A phenylalanine on a helix near the target's C-terminus sat at the centre of the site, enclosed by side chains from several helices of a 93-residue minibinder. The target was the UDP-N-acetylglucosamine transferase subunit ALG13 from fleas (Pulicidae), possibly a single domain of it. Nothing here was made or assayed; all structures and binding effects are predictions.

Target sequence: MSTIFMTVGTTSFDDAVSAVLKEDVIEIFKESGFKHMIIQVGNTKLNLDSSITYPGFNISCYKFKNSIQDDILKADFVISHAGAGSCIEVLNAKKPLLVVVNEKLMGNHQMELANTLANLGCLRYCTISNIKEVLRMDFTLLNSPPEKNTDRFVKYLNGVMGF

Starting binder: MLRIRAESRAFRLANIFLRAFQNSDDNVSFDPALFNAFEELYAEEKEEEEEDEDDEDAYVRVLIRFIAKEFGAEENPELREVLERLEERFLRR

In silico complex, binder last:
């Protein structure tokens, strides 16, 4: 149980990718017991090898796959951009989640779901400037998202639609 | 971004699901954050299938697919049935 998965979605987030590749961040990952990181880098402009080796820590990179679900399921910790789909998929898989927000985009709708989930204690978020401080927090303390009551959901739909 | 017209089939379905979400969670109102999540999910899928621009059926399919996954339709026959009936009501034939 030693793998980090990082995803930036369908676009790119090269500043976040560069931040996690810095040696001081890699040391935090190693101190936390991680040995591998897989990074989905999107349409990156960074000149990255598909495999990067540090003492005691390996990194694999790829741009896209048909699905990131297998990489989420293999991971013990997920770092994600603030995309709603990624956040929901990670939390449904019950994985600890750090969201890295782009400070230049703060105040748009991308943050609304991530802020809601963070206020419920279901994920942590950071900016690039404080990523190291947040990475040192205890992610085993995160809450599960509120449980959905599917029977009530279905009953409501049947009632409204007259089914 | 996604611009759902107020009287479109997709808009009507999205609001039905939003009210159903609010009814299914005793502790948390799923407010604009969930609606924005629907729009974001659609934008991600439309990026892959951008050839047809006026396709309310694409919006409807995204919404139904999201609900099926989020509530576990494979494991819940009643949910699967209600989603099939919603498809029949809201998709073009």
């Amino acid at each position: 149980m030693s793998t980090i998965f990082m995803t930036v979605g369908t676009t790119s987030f090269d500043d976040a990718v560069s931040a996690v590749l810095k040696e001081d961040v890699i040391e935090i990952f190693k101190e936390s017991g991680f040995k591998h990181m897989i990074i989905q880098v999107g349409n990156t402009k960074l000149n990255l090898d598909s495999s990067i080796t540090y003492p005691g820590f390996n990194i694999s990179c790829y741009k896209f796959k048909n699905s990131i679900q297998d990489d989420i399921l293999k991971a013990d910790f997920v770092i994600s951009h603030a995309g709603a789909g990624s956040c929901i998929e990670v939390l449904n898989a019950k994985k600890p989640l750090l969201v890295v927000v782009n400070e230049k985009l703060m105040g748009n709708h991308q943050m609304e779901l991530a802020n809601t989930l963070a206020n419920l204690g279901c994920l942590r978020y950071c900016t690039i400037s404080n990523i190291k401080e947040v990475l040192r927090m205890d992610f085993t303390l995160l809450n599960s998202p509120p449980e959905k009551n599917t029977d009530r959901f279905v009953k409501y739909l049947n009632g409204v639609m007259g089914f | 971004m996604l611009r759902i017209r107020a009287e479109s089939r997709a808009f009507r379905l999205a609001n039905i699901f939003l009210r159903a979400f609010q009814n299914s969670d005793d502790n948390v109102s799923f407010d604009p954050a969930l609606f924005n999540a629907f729009e974001e999910l659609y934008a991600e899928e439309k990026e892959e299938e951008e050839e047809d621009e006026d396709d309310e059926d694409a919006y409807v399919r995204v919404l139904i697919r999201f609900i099926a996954k989020e509530f576990g339709a494979e494991e819940n026959p009643e949910l699967r049935e209600v989603l099939e009936r919603l498809e029949e009501r809201f998709l073009r034939r």

That phenylalanine, Phe153, shared a hydrophobic surface with the target's Val154, Tyr156, Leu157, Met161 and Phe163, which binder helices 1, 3 and 4 covered. Helix 2 lay near the target's Ala84 and Leu113. Each round altered the working design, the best binder up to that point.

## Round 1

Changing the binder's Phe17 to Gln and Lys69 to Asn lowered predicted affinity. The variant could not be placed reliably on the target, so its contacts were unknown. Phe17, on helix 1, had rested against the target's Leu157, while Lys69, on helix 3, had no lasting partner. A polar amide probably suited that greasy surface poorly, though neither substitution was tried alone.

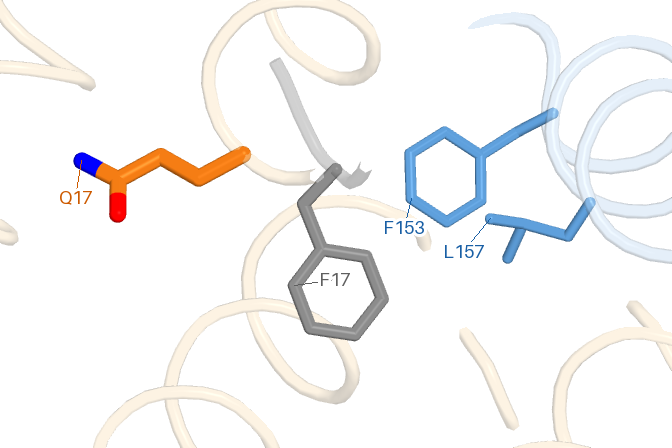
Phe17 to Gln beside target Phe153 and Leu157, with the variant overlaid on the earlier pose; the old side chain is gray, the new one orange and target residues blue. Dashes in these pictures mark polar contacts in a single prediction; the discussion ignores those that don't recur across predictions.

## Round 2

With Phe90 to Tyr, the binder underperformed in silico. Phe90, on helix 4, had lain against the target's Met161, and the variant found no convincing binding mode. Tyrosine keeps the ring and adds only a hydroxyl, so the old contact did not explain the loss.

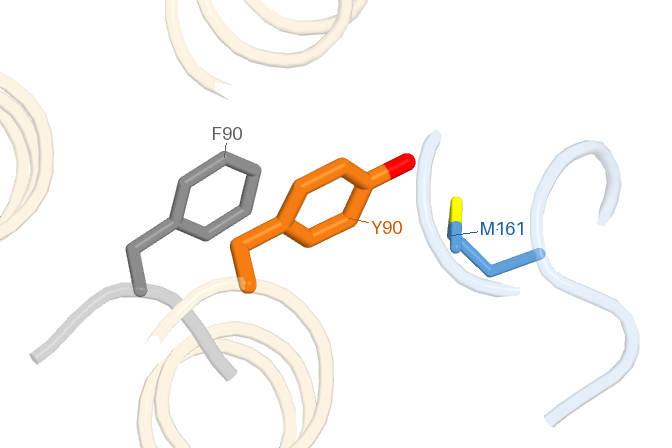
Phe90 to Tyr beside target Met161.

## Round 3

Phe71 to Val and Leu86 to Met were together predicted to destabilize the complex, whose arrangement became uncertain. On helix 3, Phe71 had touched the target's Lys148, Thr150 and Phe153; on helix 4, Leu86 had met Leu157, Met161 and Phe163. Valine has less reach than phenylalanine and methionine is more flexible than leucine, so either might have loosened the fit.

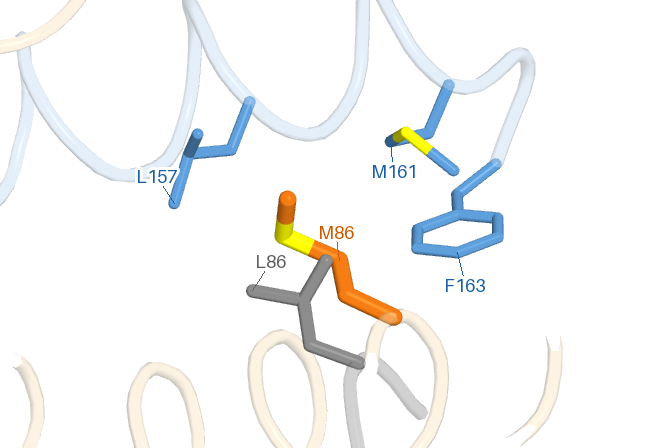
Leu86 to Met among target Leu157, Met161 and Phe163.

## Round 4

The predicted effect of Glu70 to Pro with Leu86 to Gln was negative, and no dependable pose emerged. Glu70, on helix 3, had formed a salt bridge with the target's Lys148 and a hydrogen bond to its Asn92. Proline lacks the carboxylate and tends to break helices, while glutamine brought polarity to a hydrophobic patch. Both were plausible causes.

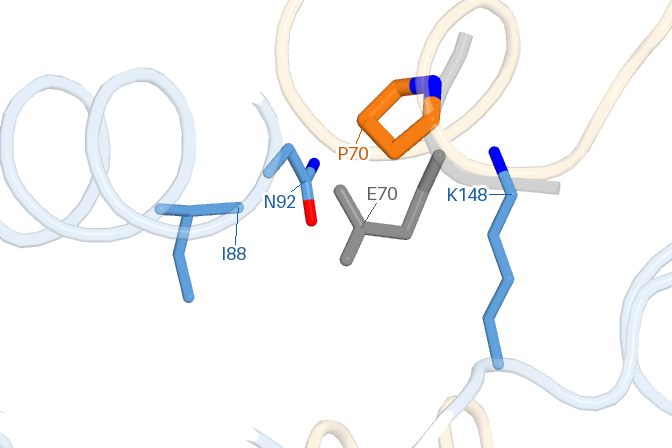
Glu70 to Pro near target Ile88, Asn92 and Lys148.

## Round 5

Met1 to His and Phe30 to Tyr raised predicted affinity. At the binder's N-terminus, Met1 had only grazed the target's His109, and His1 made no persistent contact. On helix 2, Phe30 had lacked a steady partner, whereas Tyr30 settled against the target's Pro146. Aromatic rings stack well on proline, making this the likelier, though unproven, source of the gain. Both substitutions entered the working design.

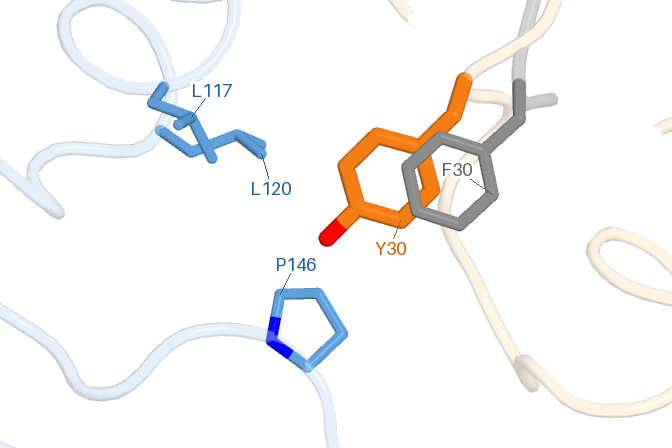
Phe30 to Tyr with target Leu117, Leu120 and Pro146.

## Round 6

After Ala6 to Lys and Asn23 to Val, the modelled interface deteriorated. Ala6, in a loop, had not engaged the target consistently. Asn23, on helix 1, had leaned on the target's Tyr156 and made a hydrogen bond involving backbone with its Arg152. Beta-branched valine may have fitted this helical position badly, but with the variant's placement in doubt, that remained a guess.

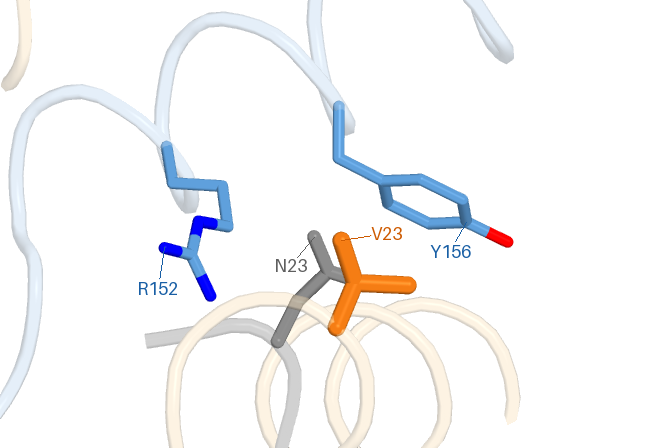
Asn23 to Val beside target Arg152 and Tyr156.

## Round 7

A variant carrying Asn23 to Tyr and Arg85 to Ile underperformed in silico, again without a trustworthy pose. Arg85, on helix 4, had lain against the target's Phe163. Isoleucine offers a ring neither arginine's length nor its charge, and Tyr23 might have crowded the target's Tyr156. The two effects could not be separated.

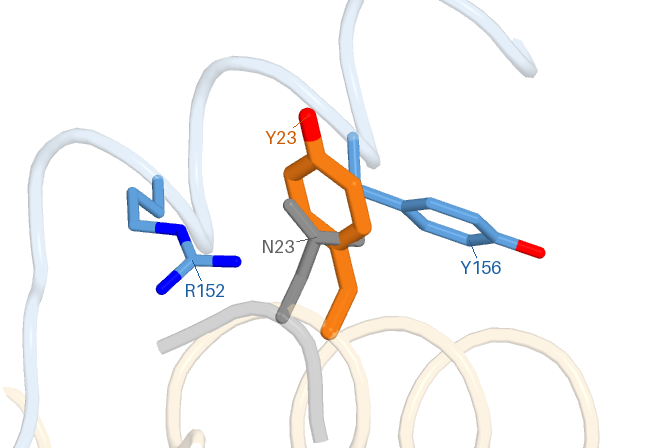
Asn23 to Tyr beside target Arg152 and Tyr156.

## Round 8

Predicted affinity was lower with Ala20 to Phe and Tyr30 to Ala, and the binder's position was unresolved. Ala20, on helix 1, had nestled among the target's Phe153, Tyr156 and Leu157, where a ring probably had no room. Ala30 also gave up the ring that had covered the target's Pro146.

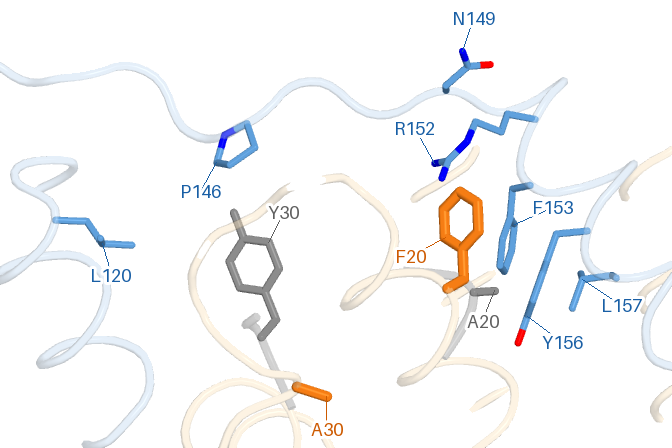
Ala20 to Phe and Tyr30 to Ala, with target residues including Pro146, Phe153, Tyr156 and Leu157.

## Round 9

Asn23 to Arg with Leu41 to Phe left predicted affinity essentially unchanged. Arg23 kept asparagine's contacts with the target's Arg152 and Tyr156, and Phe41, on helix 2, merely brushed the target's Gly85, as leucine had. The binder's Asn27 replaced Val28 against Pro146, and Glu70 lost its bond to Asn92. Neither new side chain added a partner, and neither was kept.

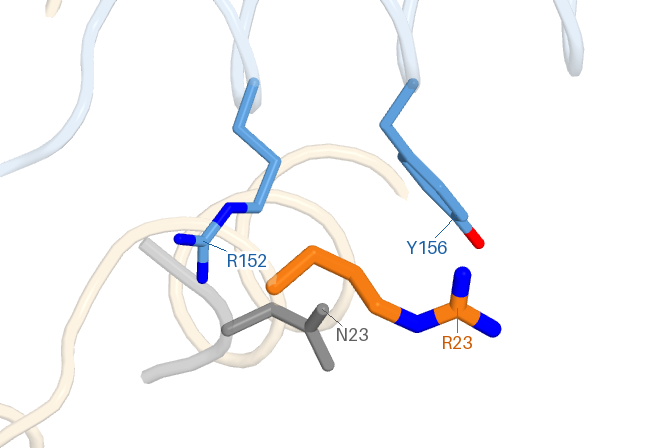
Asn23 to Arg beside target Arg152 and Tyr156.

## Round 10

On its own, Glu40 to Lys had a negative predicted effect and left the pose uncertain. In the working design, this helix 2 glutamate only skimmed the target's Ala82, Gly83, Ala84 and Gln110, but in the starting model it had hydrogen-bonded to the Ala84 backbone. Backbone amides at the start of a helix favor a carboxylate, which may explain why reversing the charge was costly.

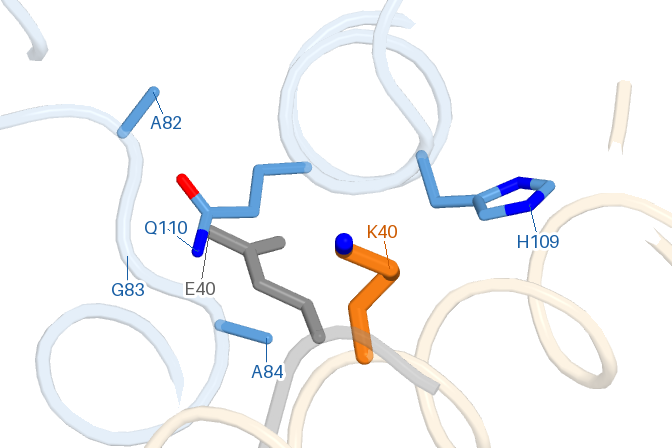
Glu40 to Lys near target Ala82, Gly83, Ala84, His109 and Gln110.

## Round 11

With Ser24 to Ala and Ala33 to Val, the modelled interface improved. On helix 1, Ala24 stayed against the target's Asn149 and Phe153 and added Arg152, although the backbone hydrogen bond to Asn149 was absent from this model. On helix 2, Ala33 had touched the target's Glu112 and Leu113; Val33 instead reached Ile88 and Leu117. The binder's Tyr30 gained Leu117 and Pro145, while Asn36 lost its bond to Glu112 and Phe66 left Ile88. Better hydrophobic packing seemingly outweighed the losses, and the pair was carried forward.

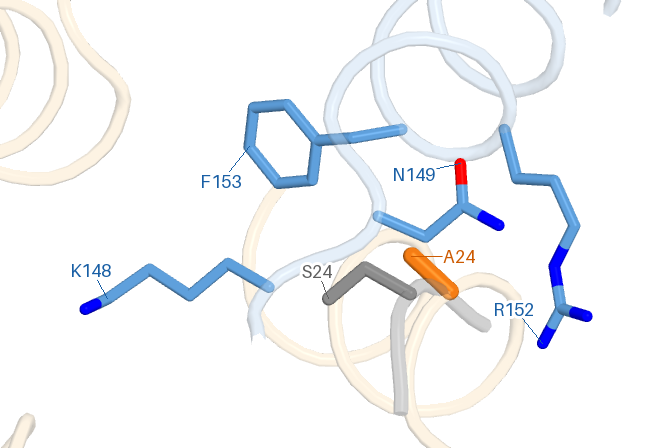
Ser24 to Ala with target Lys148, Asn149, Arg152 and Phe153.

## Round 12

Ile67 to Ser combined with Phe90 to Tyr outperformed the working design in silico. Ser67, on helix 3, still touched the target's Phe153, and Tyr90 still touched its Met161. Elsewhere, the binder's Ile16 gained Val160 and Val82 gained Val154 and Asn158, while Ala24 lost Arg152. The smaller residue at 67 may have let the helices settle closer. Since Tyr90 alone had been unfavorable in round 2, its effect apparently depended on its surroundings. Both were retained.

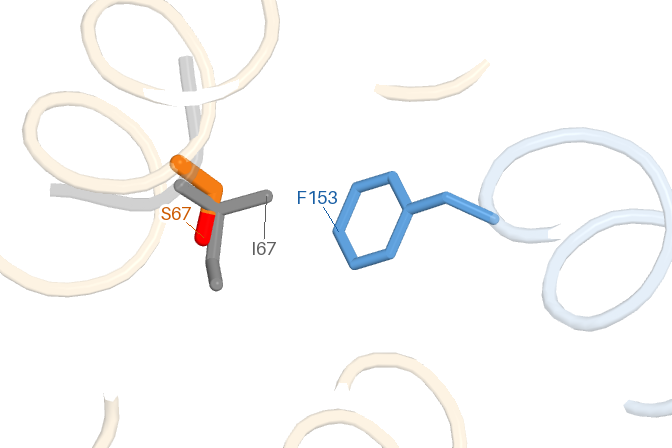
Ile67 to Ser beside target Phe153.

## Round 13

Asp25 to Thr was predicted to stabilize the complex. At the end of helix 1, aspartate had glanced off the target's Pro146 and Arg152; threonine sat just as lightly by Pro146, Glu147 and Lys148. New contacts appeared farther away, where the binder's Asn36 met Ala84, Asn76 met Thr150, and Glu70 formed a backbone hydrogen bond with Lys148. Removing a negative charge near the target's Glu147 may have helped, but the local contacts offered no clear explanation. Thr25 joined the working design.

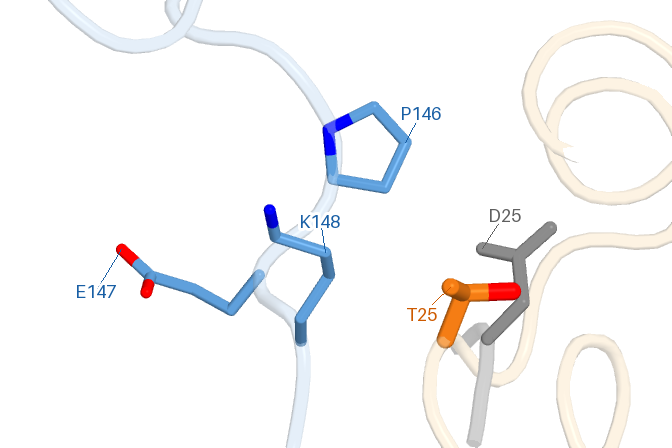
Asp25 to Thr near target Pro146, Glu147 and Lys148.

## Round 14

Asn23 to Gln and Glu70 to Ala gave much lower predicted affinity. Gln23 held on to the target's Tyr156 but lost the bond to Arg152. Ala70 forfeited both the salt bridge and the hydrogen bond with Lys148, leaving a backbone bond to Asn92. The binder's Asn27, Ser29 and Tyr30 also shed contacts, and gains at Val33, Asn36 and Phe66 did not compensate. The missing carboxylate was a likely contributor, consistent with round 4, though it was never removed alone.

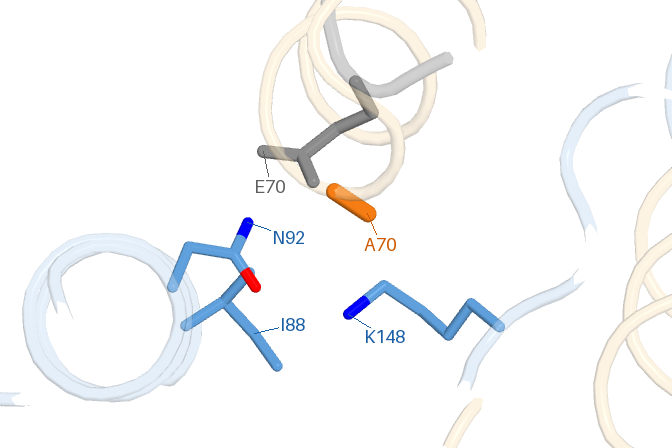
Glu70 to Ala near target Ile88, Asn92 and Lys148.

## Round 15

Following Phe17 to Val and Phe71 to Ile, the modelled interface deteriorated sharply. Phe17 had covered the target's Phe153 and Leu157, whereas Val17 hardly reached Phe153. Ile71 preserved the contacts with Lys148, Thr150 and Phe153. The binder's Val33 gained Thr116, but Ser29, Leu34 and Val82 each lost a partner. A gap at position 17 was the most visible explanation, although the smaller residue at 71 may have shared the cost.

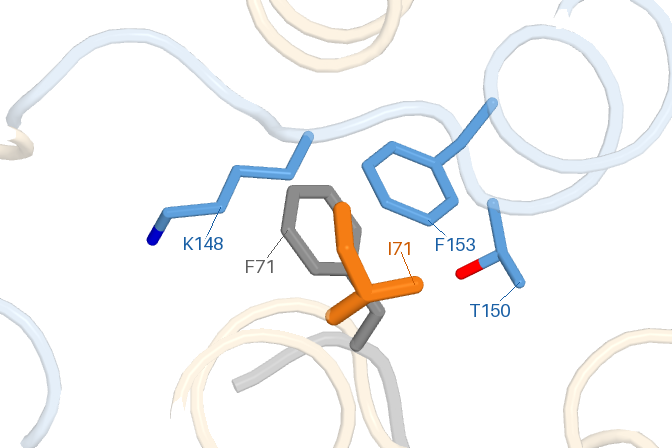
Phe71 to Ile with target Lys148, Thr150 and Phe153.

## The final design

The best design came from round 13 and carried His1, Ala24, Thr25, Tyr30, Val33, Ser67 and Tyr90. It far outperformed the starting binder in silico, with a confidently predicted interface.

Final binder: HLRIRAESRAFRLANIFLRAFQNATDNVSYDPVLFNAFEELYAEEKEEEEEDEDDEDAYVRVLIRFSAKEFGAEENPELREVLERLEERYLRR

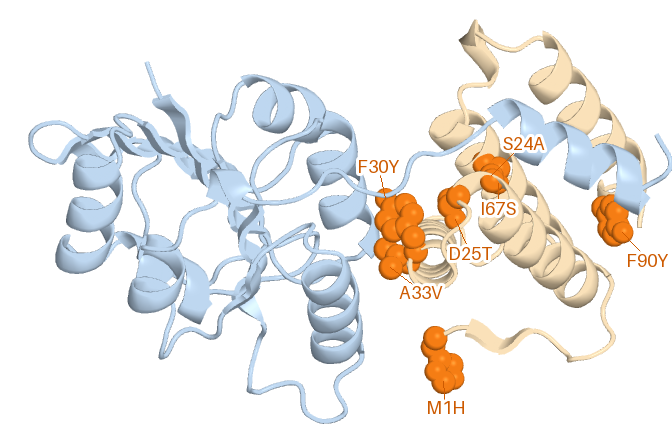
The final complex, with the target pale blue, the binder pale orange and side chains that differ from the start as orange spheres.

## What the target wants

The predictions favored hydrophobic cover over the target's Phe153 and Leu157, with rings at binder positions 17 and 71 and small residues at 20, 24 and 67. Leu79, Val82 and Leu86 extended that cover toward the target's Val154, Met161 and Phe163. On helix 2, they favored Tyr30 against the target's Pro146 and Leu117, and a modest hydrophobic residue at 33 facing Ile88.

Around the rim, the models preferred acidic residues at binder position 70, for the target's Lys148 and Asn92, and at 40, for the backbone of Ala84 and Gly85. Threonine was preferred to aspartate at 25, and nothing tried improved on Asn23.

Lysine at 40 was disfavored by itself. Bulk at 20, smaller residues at 17 or 71, replacement of Leu86 and loss of the acid at 70 also looked worth avoiding, though that evidence came only from paired substitutions.